Side-chain swaps in a minibinder against Arsenophonus acyl carrier protein

The site on acyl carrier protein from Arsenophonus posed a mixed chemical problem. A hydrophobic helical surface lay between a loop bearing acidic and nonpolar side chains and a stretch carrying both positive and negative charge. A binder had to cover the greasy surface while accommodating the polar groups around it.

Target sequence: MINNIIAKSFNLSIAEISAEMHLIYDCMADSLMLIDLFIELENYYQINFTRKDIENIETVGDIYNFLGLSELVLNKKN

Starting minibinder, 79 residues: SLARLRGLKGILKRQKVRLDALPVDPEDAAELAELRAYADRVFAPDPDADSAEALALVDEEMVIRAITFVTIVVLENNN

Modelled complex:
Amino acid sequence: MINNIIAKSFNLSIAEISAEMHLIYDCMADSLMLIDLFIELENYYQINFTRKDIENIETVGDIYNFLGLSELVLNKKN
Amino acid sequence: SLARLRGLKGILKRQKVRLDALPVDPEDAAELAELRAYADRVFAPDPDADSAEALALVDEEMVIRAITFVTIVVLENNN
Repeated sequence: MINNIIAKSFNLSIAEISAEMHLIYDCMADSLMLIDLFIELENYYQINFTRKDIENIETVGDIYNFLGLSELVLNKKN
Repeated sequence: SLARLRGLKGILKRQKVRLDALPVDPEDAAELAELRAYADRVFAPDPDADSAEALALVDEEMVIRAITFVTIVVLENNN
């Protein structure tokens, strides 16, 4: 479950995770925490983040949207 | 708040180590130089200072830029 991955990466409880949380302002993540998160998400959901994707991901909700959009794109164009 | 700024300064200190270690790609050279210069300004007077005046040097947007930049470059090199 994505919220388990996010909470573990940021050393937060699952109950603290919400879509409005900014990954840095609210979660206080540094680059190592973000790198680990994105690698785990890439491996778990079989996706690849680009530079543009990472620049556009600022909140937990942005991660949710990317995973949904990535799945839709793969299904339509594979 | 001062506690938030103190936390951000600690994060920036770790990012400075990573910024100093990054290879210079011509595409990224200007951003890397700007972020390195910023980190140097924050830590040059006294790396451990936590007064209100010292923490005022900490800019949350610049810390976010540093974190995002390091994350992007490391992930790109991992691919």

All structures and binding effects described here were computed, not measured. In the starting model, binder helix 4 lay across the hydrophobic surface, helix 1 ran along the target from Tyr25 to Leu32, and helix 2 reached target Arg51. Each mutant was made from, and compared with, the best design up to that point, called the reference.

1. With the swap p.Ile64Lys, the binder was predicted to bind the target more strongly. In helix 4, Ile64 had rested against target Ile24 and Tyr25. Lysine kept those contacts, reached target His22 and formed a salt bridge with target Glu58, while binder Glu60 gained a backbone hydrogen bond to target Tyr25. Lysine probably suited the spot because its hydrocarbon stem could pack while its charged tip reached an acid. This mutant became the reference.

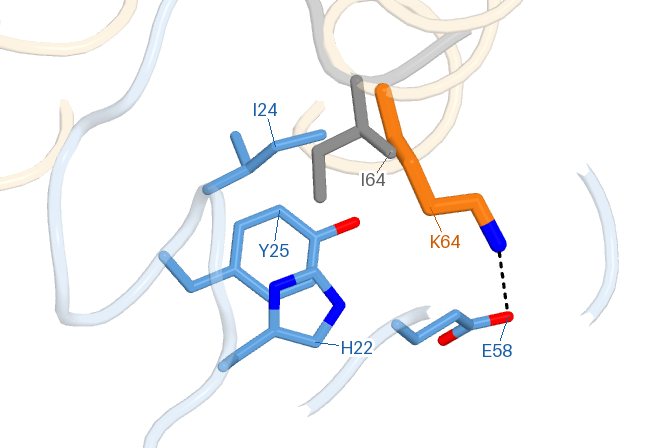
The p.Ile64Lys swap, with the old side chain in gray, the new one in orange, and target His22, Ile24, Tyr25 and Glu58 in blue. These views use one predicted model apiece and draw its polar contacts as dashes; only those that persist from model to model count as bonds in the text.

2. Once p.Gly10Lys was made, the modelled interaction stayed about as strong as in the reference. Neither glycine nor lysine at this helix 1 position kept up any contact with the target, so the added charge apparently had no partner. The swap was not kept.

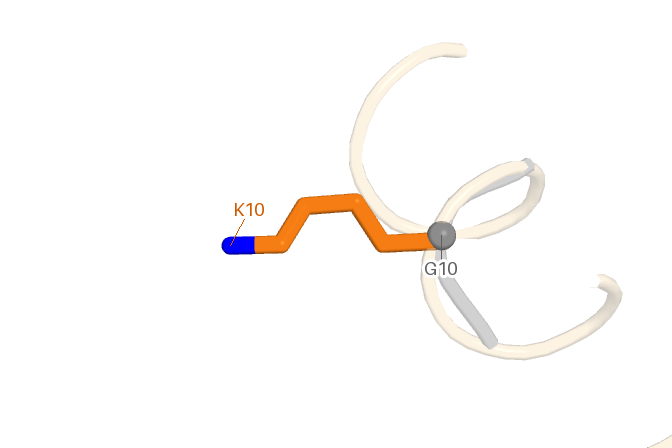
The p.Gly10Lys swap, with no target residue near enough to be drawn.

3. Against the reference, p.Arg14Asp was predicted to leave binding essentially unchanged. Arg14, in helix 1, had formed a salt bridge with target Asp30, and the swap put a negative charge beside that acid instead. Trading attraction for repulsion would ordinarily cost something, and the contacts did not explain the tolerance. Arg14 was retained.

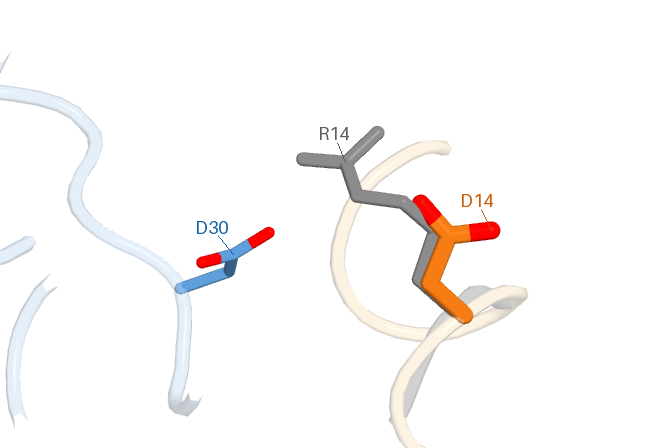
The p.Arg14Asp swap beside target Asp30.

4. Given p.Arg14Lys, the expected binding was about the same. Lysine preserved the salt bridge that arginine had made with target Asp30. Since keeping the charge and reversing it had fared alike, this pairing probably contributed little, as is common for ion pairs that compete with water. The reference stood.

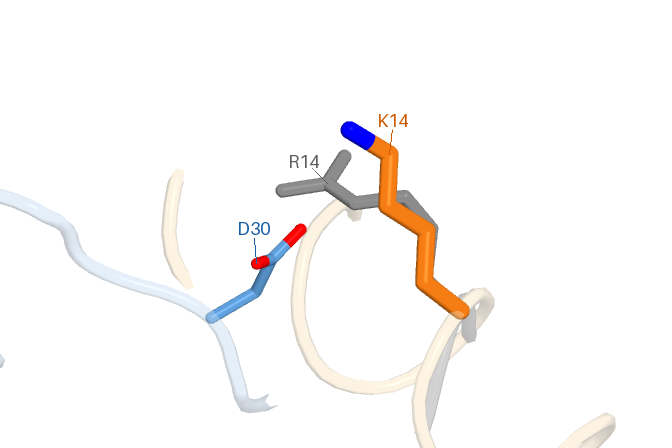
The p.Arg14Lys swap beside target Asp30.

5. The swap p.Asp25Gly was made in a binder loop, and the computed outcome for binding was an improvement. Neither residue had a lasting contact with the target. Elsewhere, binder Gln15 gained a hydrogen bond to the backbone of target Ser31, and binder Arg4 stopped packing against target Tyr25. Glycine may have let the loop relax, but the contacts offered no direct explanation. The swap was carried forward.

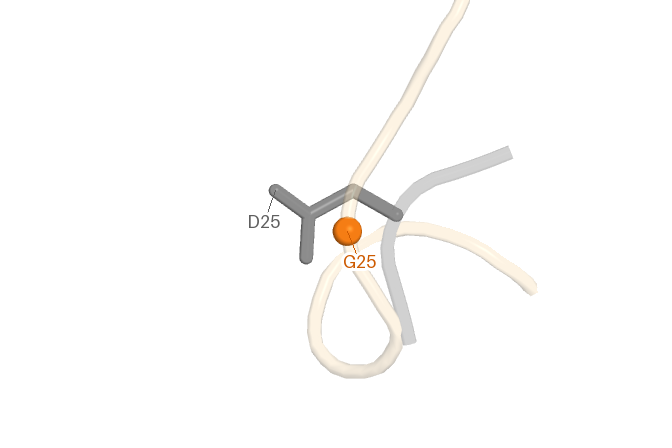
The p.Asp25Gly swap, with no target residue close enough to show.

6. In this mutant, p.Ile72Phe rendered the modelled binder less sticky toward the target. Ile72, in helix 4, had nestled against target Arg51, Ile54 and Glu55. Phenylalanine kept the first two but touched target Thr50 in place of Glu55, and binder Arg4 regained its packing with target Tyr25. The flat ring presumably fitted this surface less well than the compact, branched isoleucine, which was retained.

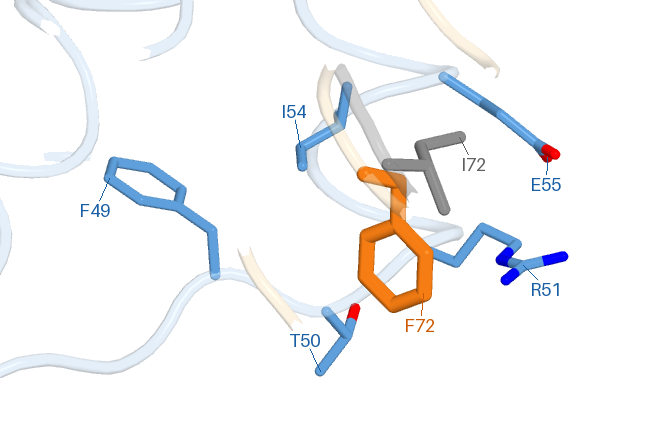
The p.Ile72Phe swap among target Phe49, Thr50, Arg51, Ile54 and Glu55.

7. When edited by both p.Glu60Pro and p.Ile67Thr, the binder was predicted to bind more strongly. In helix 4, Pro60 kept the glutamate's packing and backbone hydrogen bond with target Tyr25. Thr67 still lay against target Ile24, Asp30 and Ser31 but gave up the isoleucine's contact with Leu34. Binder Lys64 renewed its packing with target His22, and binder Gln15 lost its bond to the target Ser31 backbone. Proline may have steadied the backbone, or threonine may have suited its partly polar surroundings, but neither swap was tested alone. Both entered the reference.

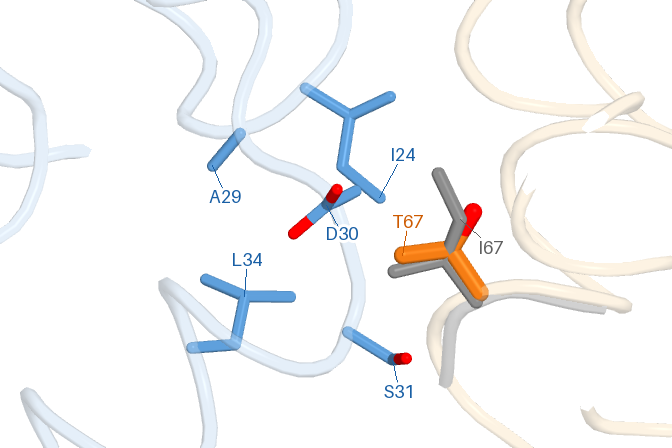
The p.Ile67Thr swap among target Ile24, Ala29, Asp30, Ser31 and Leu34.

8. Once p.Asp28Trp was made, the predicted interaction was severely undermined. Binder Asp28, in helix 2, had formed a salt bridge with target Arg51, whereas tryptophan only grazed that residue. The likely cost was the lost charge pairing, perhaps compounded by a bulky ring that found little to rest on. The swap was discarded.

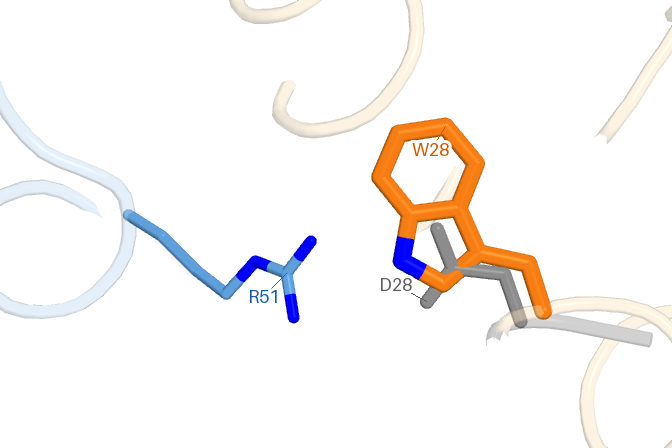
The p.Asp28Trp swap beside target Arg51.

9. Against the reference, p.Glu76Arg was predicted to give a poorer binder. Glu76, late in helix 4, had also paired with target Arg51. The new arginine instead formed a salt bridge with target Glu42 and a hydrogen bond to the backbone of target Phe49. These apparently did not make up for the loss of an acid next to Arg51, and Glu76 stayed.

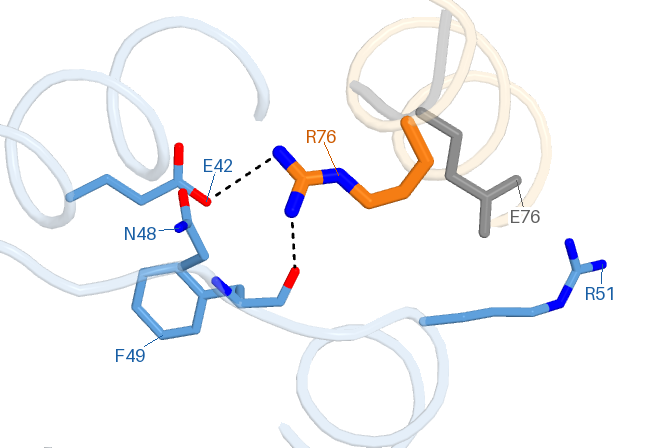
The p.Glu76Arg swap with target Glu42, Asn48, Phe49 and Arg51.

10. Given p.Asp28Glu together with p.Thr71Tyr, the expected binding was greatly diminished. Glu28 preserved the salt bridge to target Arg51. In helix 4, Thr71 had sat against target Leu34, Ile35 and Phe38, and tyrosine extended this to Ser31 and Ile54. The wider contact may have reflected crowding by a large ring in a snug space, although the longer acid at position 28 could also have contributed. Neither swap was kept.

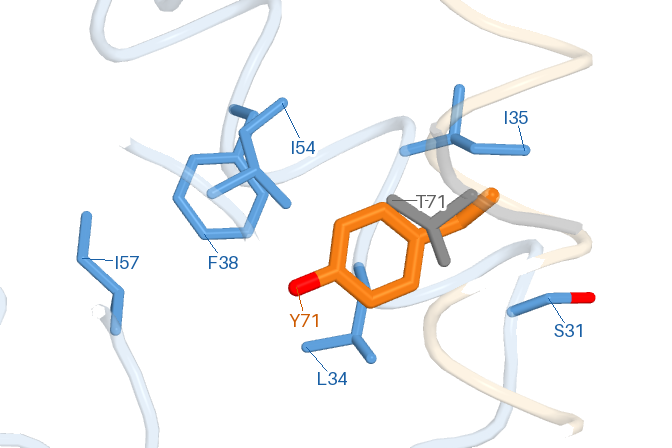
The p.Thr71Tyr swap among target Ser31, Leu34, Ile35, Phe38 and Ile54.

11. The swaps p.Gly7Ile and p.Lys64Gly were made together, and the computed outcome for binding was a steep decline. In helix 1, Ile7 settled against target Met28, which glycine had only brushed. Gly64, however, lost the salt bridge to target Glu58 and the contact with His22, and scarcely reached Ile24 and Tyr25. Removing the lysine was the likelier cause, in line with the first mutant, though the effects were not separated. Both swaps were dropped.

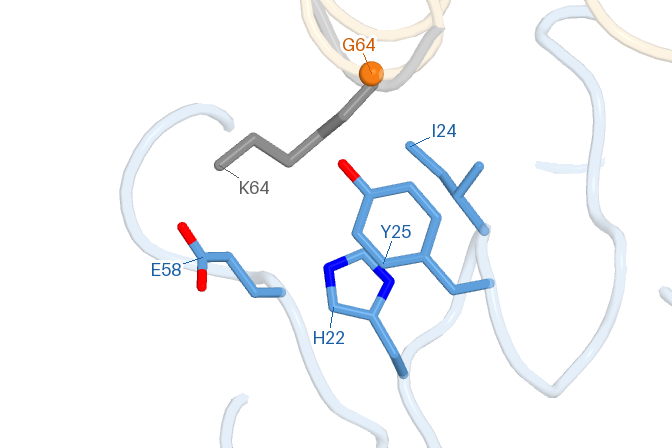
The p.Lys64Gly swap with target His22, Ile24, Tyr25 and Glu58.

12. Together, p.Glu61Gln and p.Leu75Pro rendered the binder less sticky in the prediction. Position 61 only skimmed target Tyr25 with either residue. Leu75 had covered target Ile35, Phe38 and Ile39, whereas proline reached only Ile35. Proline also lacks the backbone NH that helps hold a helix together, so it may have both weakened helix 4 and exposed hydrophobic surface, though it was not tested alone. The reference was unchanged.

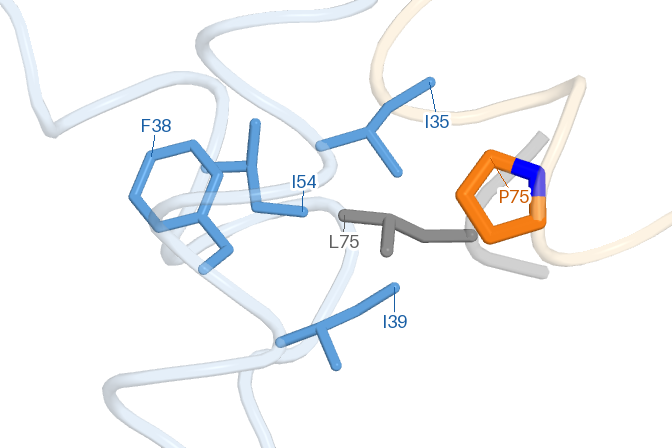
The p.Leu75Pro swap with target Ile35, Phe38, Ile39 and Ile54.

13. With p.Thr67Tyr, the binder was predicted to bind much less strongly. Tyrosine kept the threonine's contacts with target Ile24, Asp30 and Ser31, added Ala29 and Leu34, and hydrogen-bonded to the Ala29 backbone. Yet binder Lys64 lost its packing with target His22 and Tyr25, and binder Leu75 exchanged target Ile35 for Ile54. Changes on both sides of the swap suggested that the ring had unseated helix 4. Thr67 was retained.

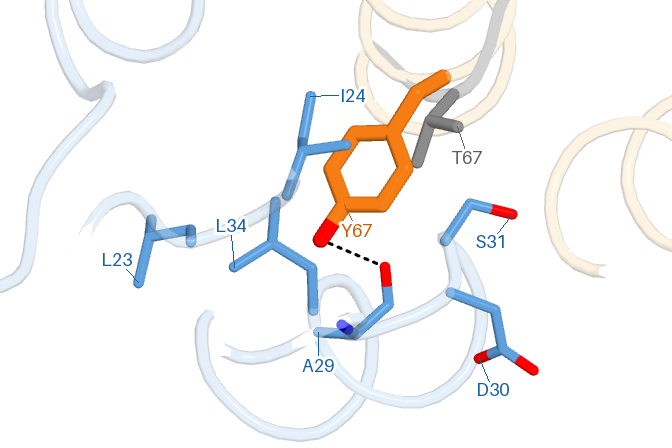
The p.Thr67Tyr swap among target Ile24, Ala29, Asp30, Ser31 and Leu34.

14. Once p.Gln15Glu was made, the modelled interaction was strengthened. Gln15, in helix 1, had hydrogen-bonded to target Ser31. Glutamate kept that bond, added one to the serine's backbone and packed against the residue, while binder Arg4 gained contact with target Met28. A carboxylate is a strong hydrogen-bond acceptor, which probably outweighed its closeness to the like charge of target Asp30. This mutant became the reference.

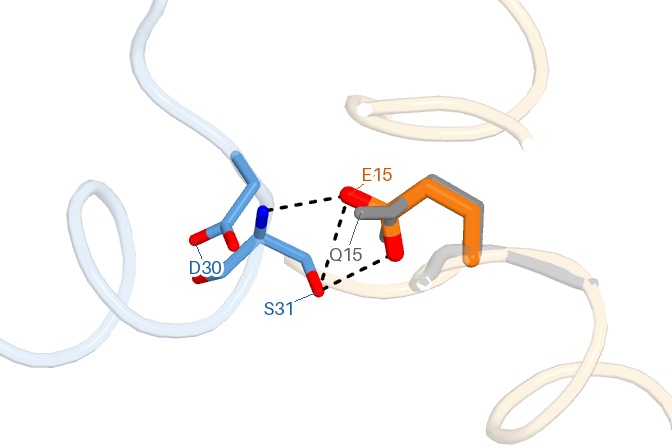
The p.Gln15Glu swap beside target Asp30 and Ser31.

15. Against the reference, p.Thr67Ser with p.Glu76Asn was predicted to leave a weaker binder. Lacking threonine's methyl group, Ser67 made only glancing contact with target Ile24, Asp30, Ser31 and Leu34. Neutral Asn76 lost the salt bridge and hardly met target Arg51, and binder Leu75 lost contact with target Ile35. Looser packing, the missing charge or both could have been responsible. Neither swap was carried forward.

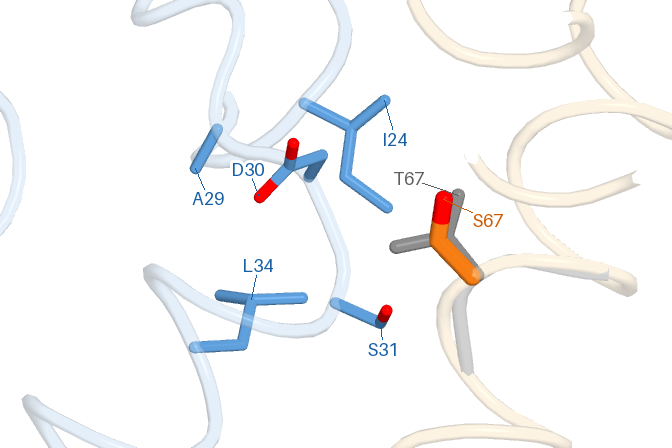
The p.Thr67Ser swap among target Ile24, Ala29, Asp30, Ser31 and Leu34.

16. Given p.Asp28Leu, the expected binding was diminished. Leucine resembles aspartate in shape but has no charge, and the salt bridge with target Arg51 gave way to a faint contact. Binder Thr71 also lost its packing with target Leu34. Alongside the tryptophan mutant, this suggested that the negative charge itself mattered at binder position 28. Asp28 was retained.

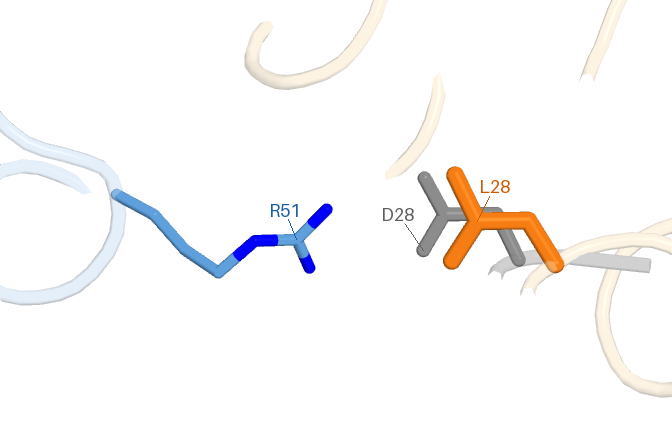
The p.Asp28Leu swap beside target Arg51.

The best design overall was mutant 14, which carried p.Gln15Glu, p.Asp25Gly, p.Glu60Pro, p.Ile64Lys and p.Ile67Thr. It was predicted to bind far better than the starting design, and its interface was modelled with confidence.

Final sequence: SLARLRGLKGILKREKVRLDALPVGPEDAAELAELRAYADRVFAPDPDADSAEALALVDPEMVKRATTFVTIVVLENNN

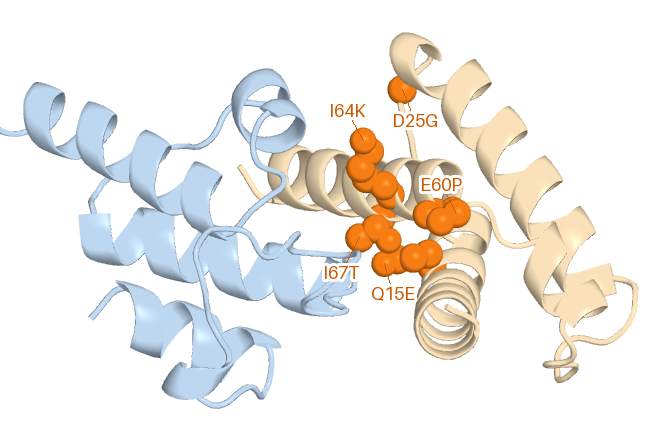
The whole final complex, with the target in pale blue, the binder in pale orange and the side chains that differ from the start as orange spheres.

Against this target, the predictions favored a closely seated helix 4 with side chains of modest size. Binder Thr71, Val74 and Leu75 together covered target Leu34, Ile35, Phe38 and Ile39, binder Ile72 lay against target Ile54, and binder Thr67 met the more polar edge at target Asp30 and Ser31. Aromatic swaps at 67 and 72 were disfavored despite making new contacts. Tyrosine at 71, serine at 67 and proline at 75 also appeared in poorer mutants, though each came with a second swap.

Around that core, the predictions favored acids at binder positions 28 and 76 facing target Arg51, a lysine at 64 that both packed and reached target Glu58, and a glutamate at 15 hydrogen-bonded to target Ser31. Glycine at binder position 25 helped without steady contact, and proline at 60 was favored in combination with Thr67. Changes of charge at binder positions 10 and 14 made little difference. The main things the predictions advised against were adding bulk to the contact face of helix 4 and taking either acid away from target Arg51.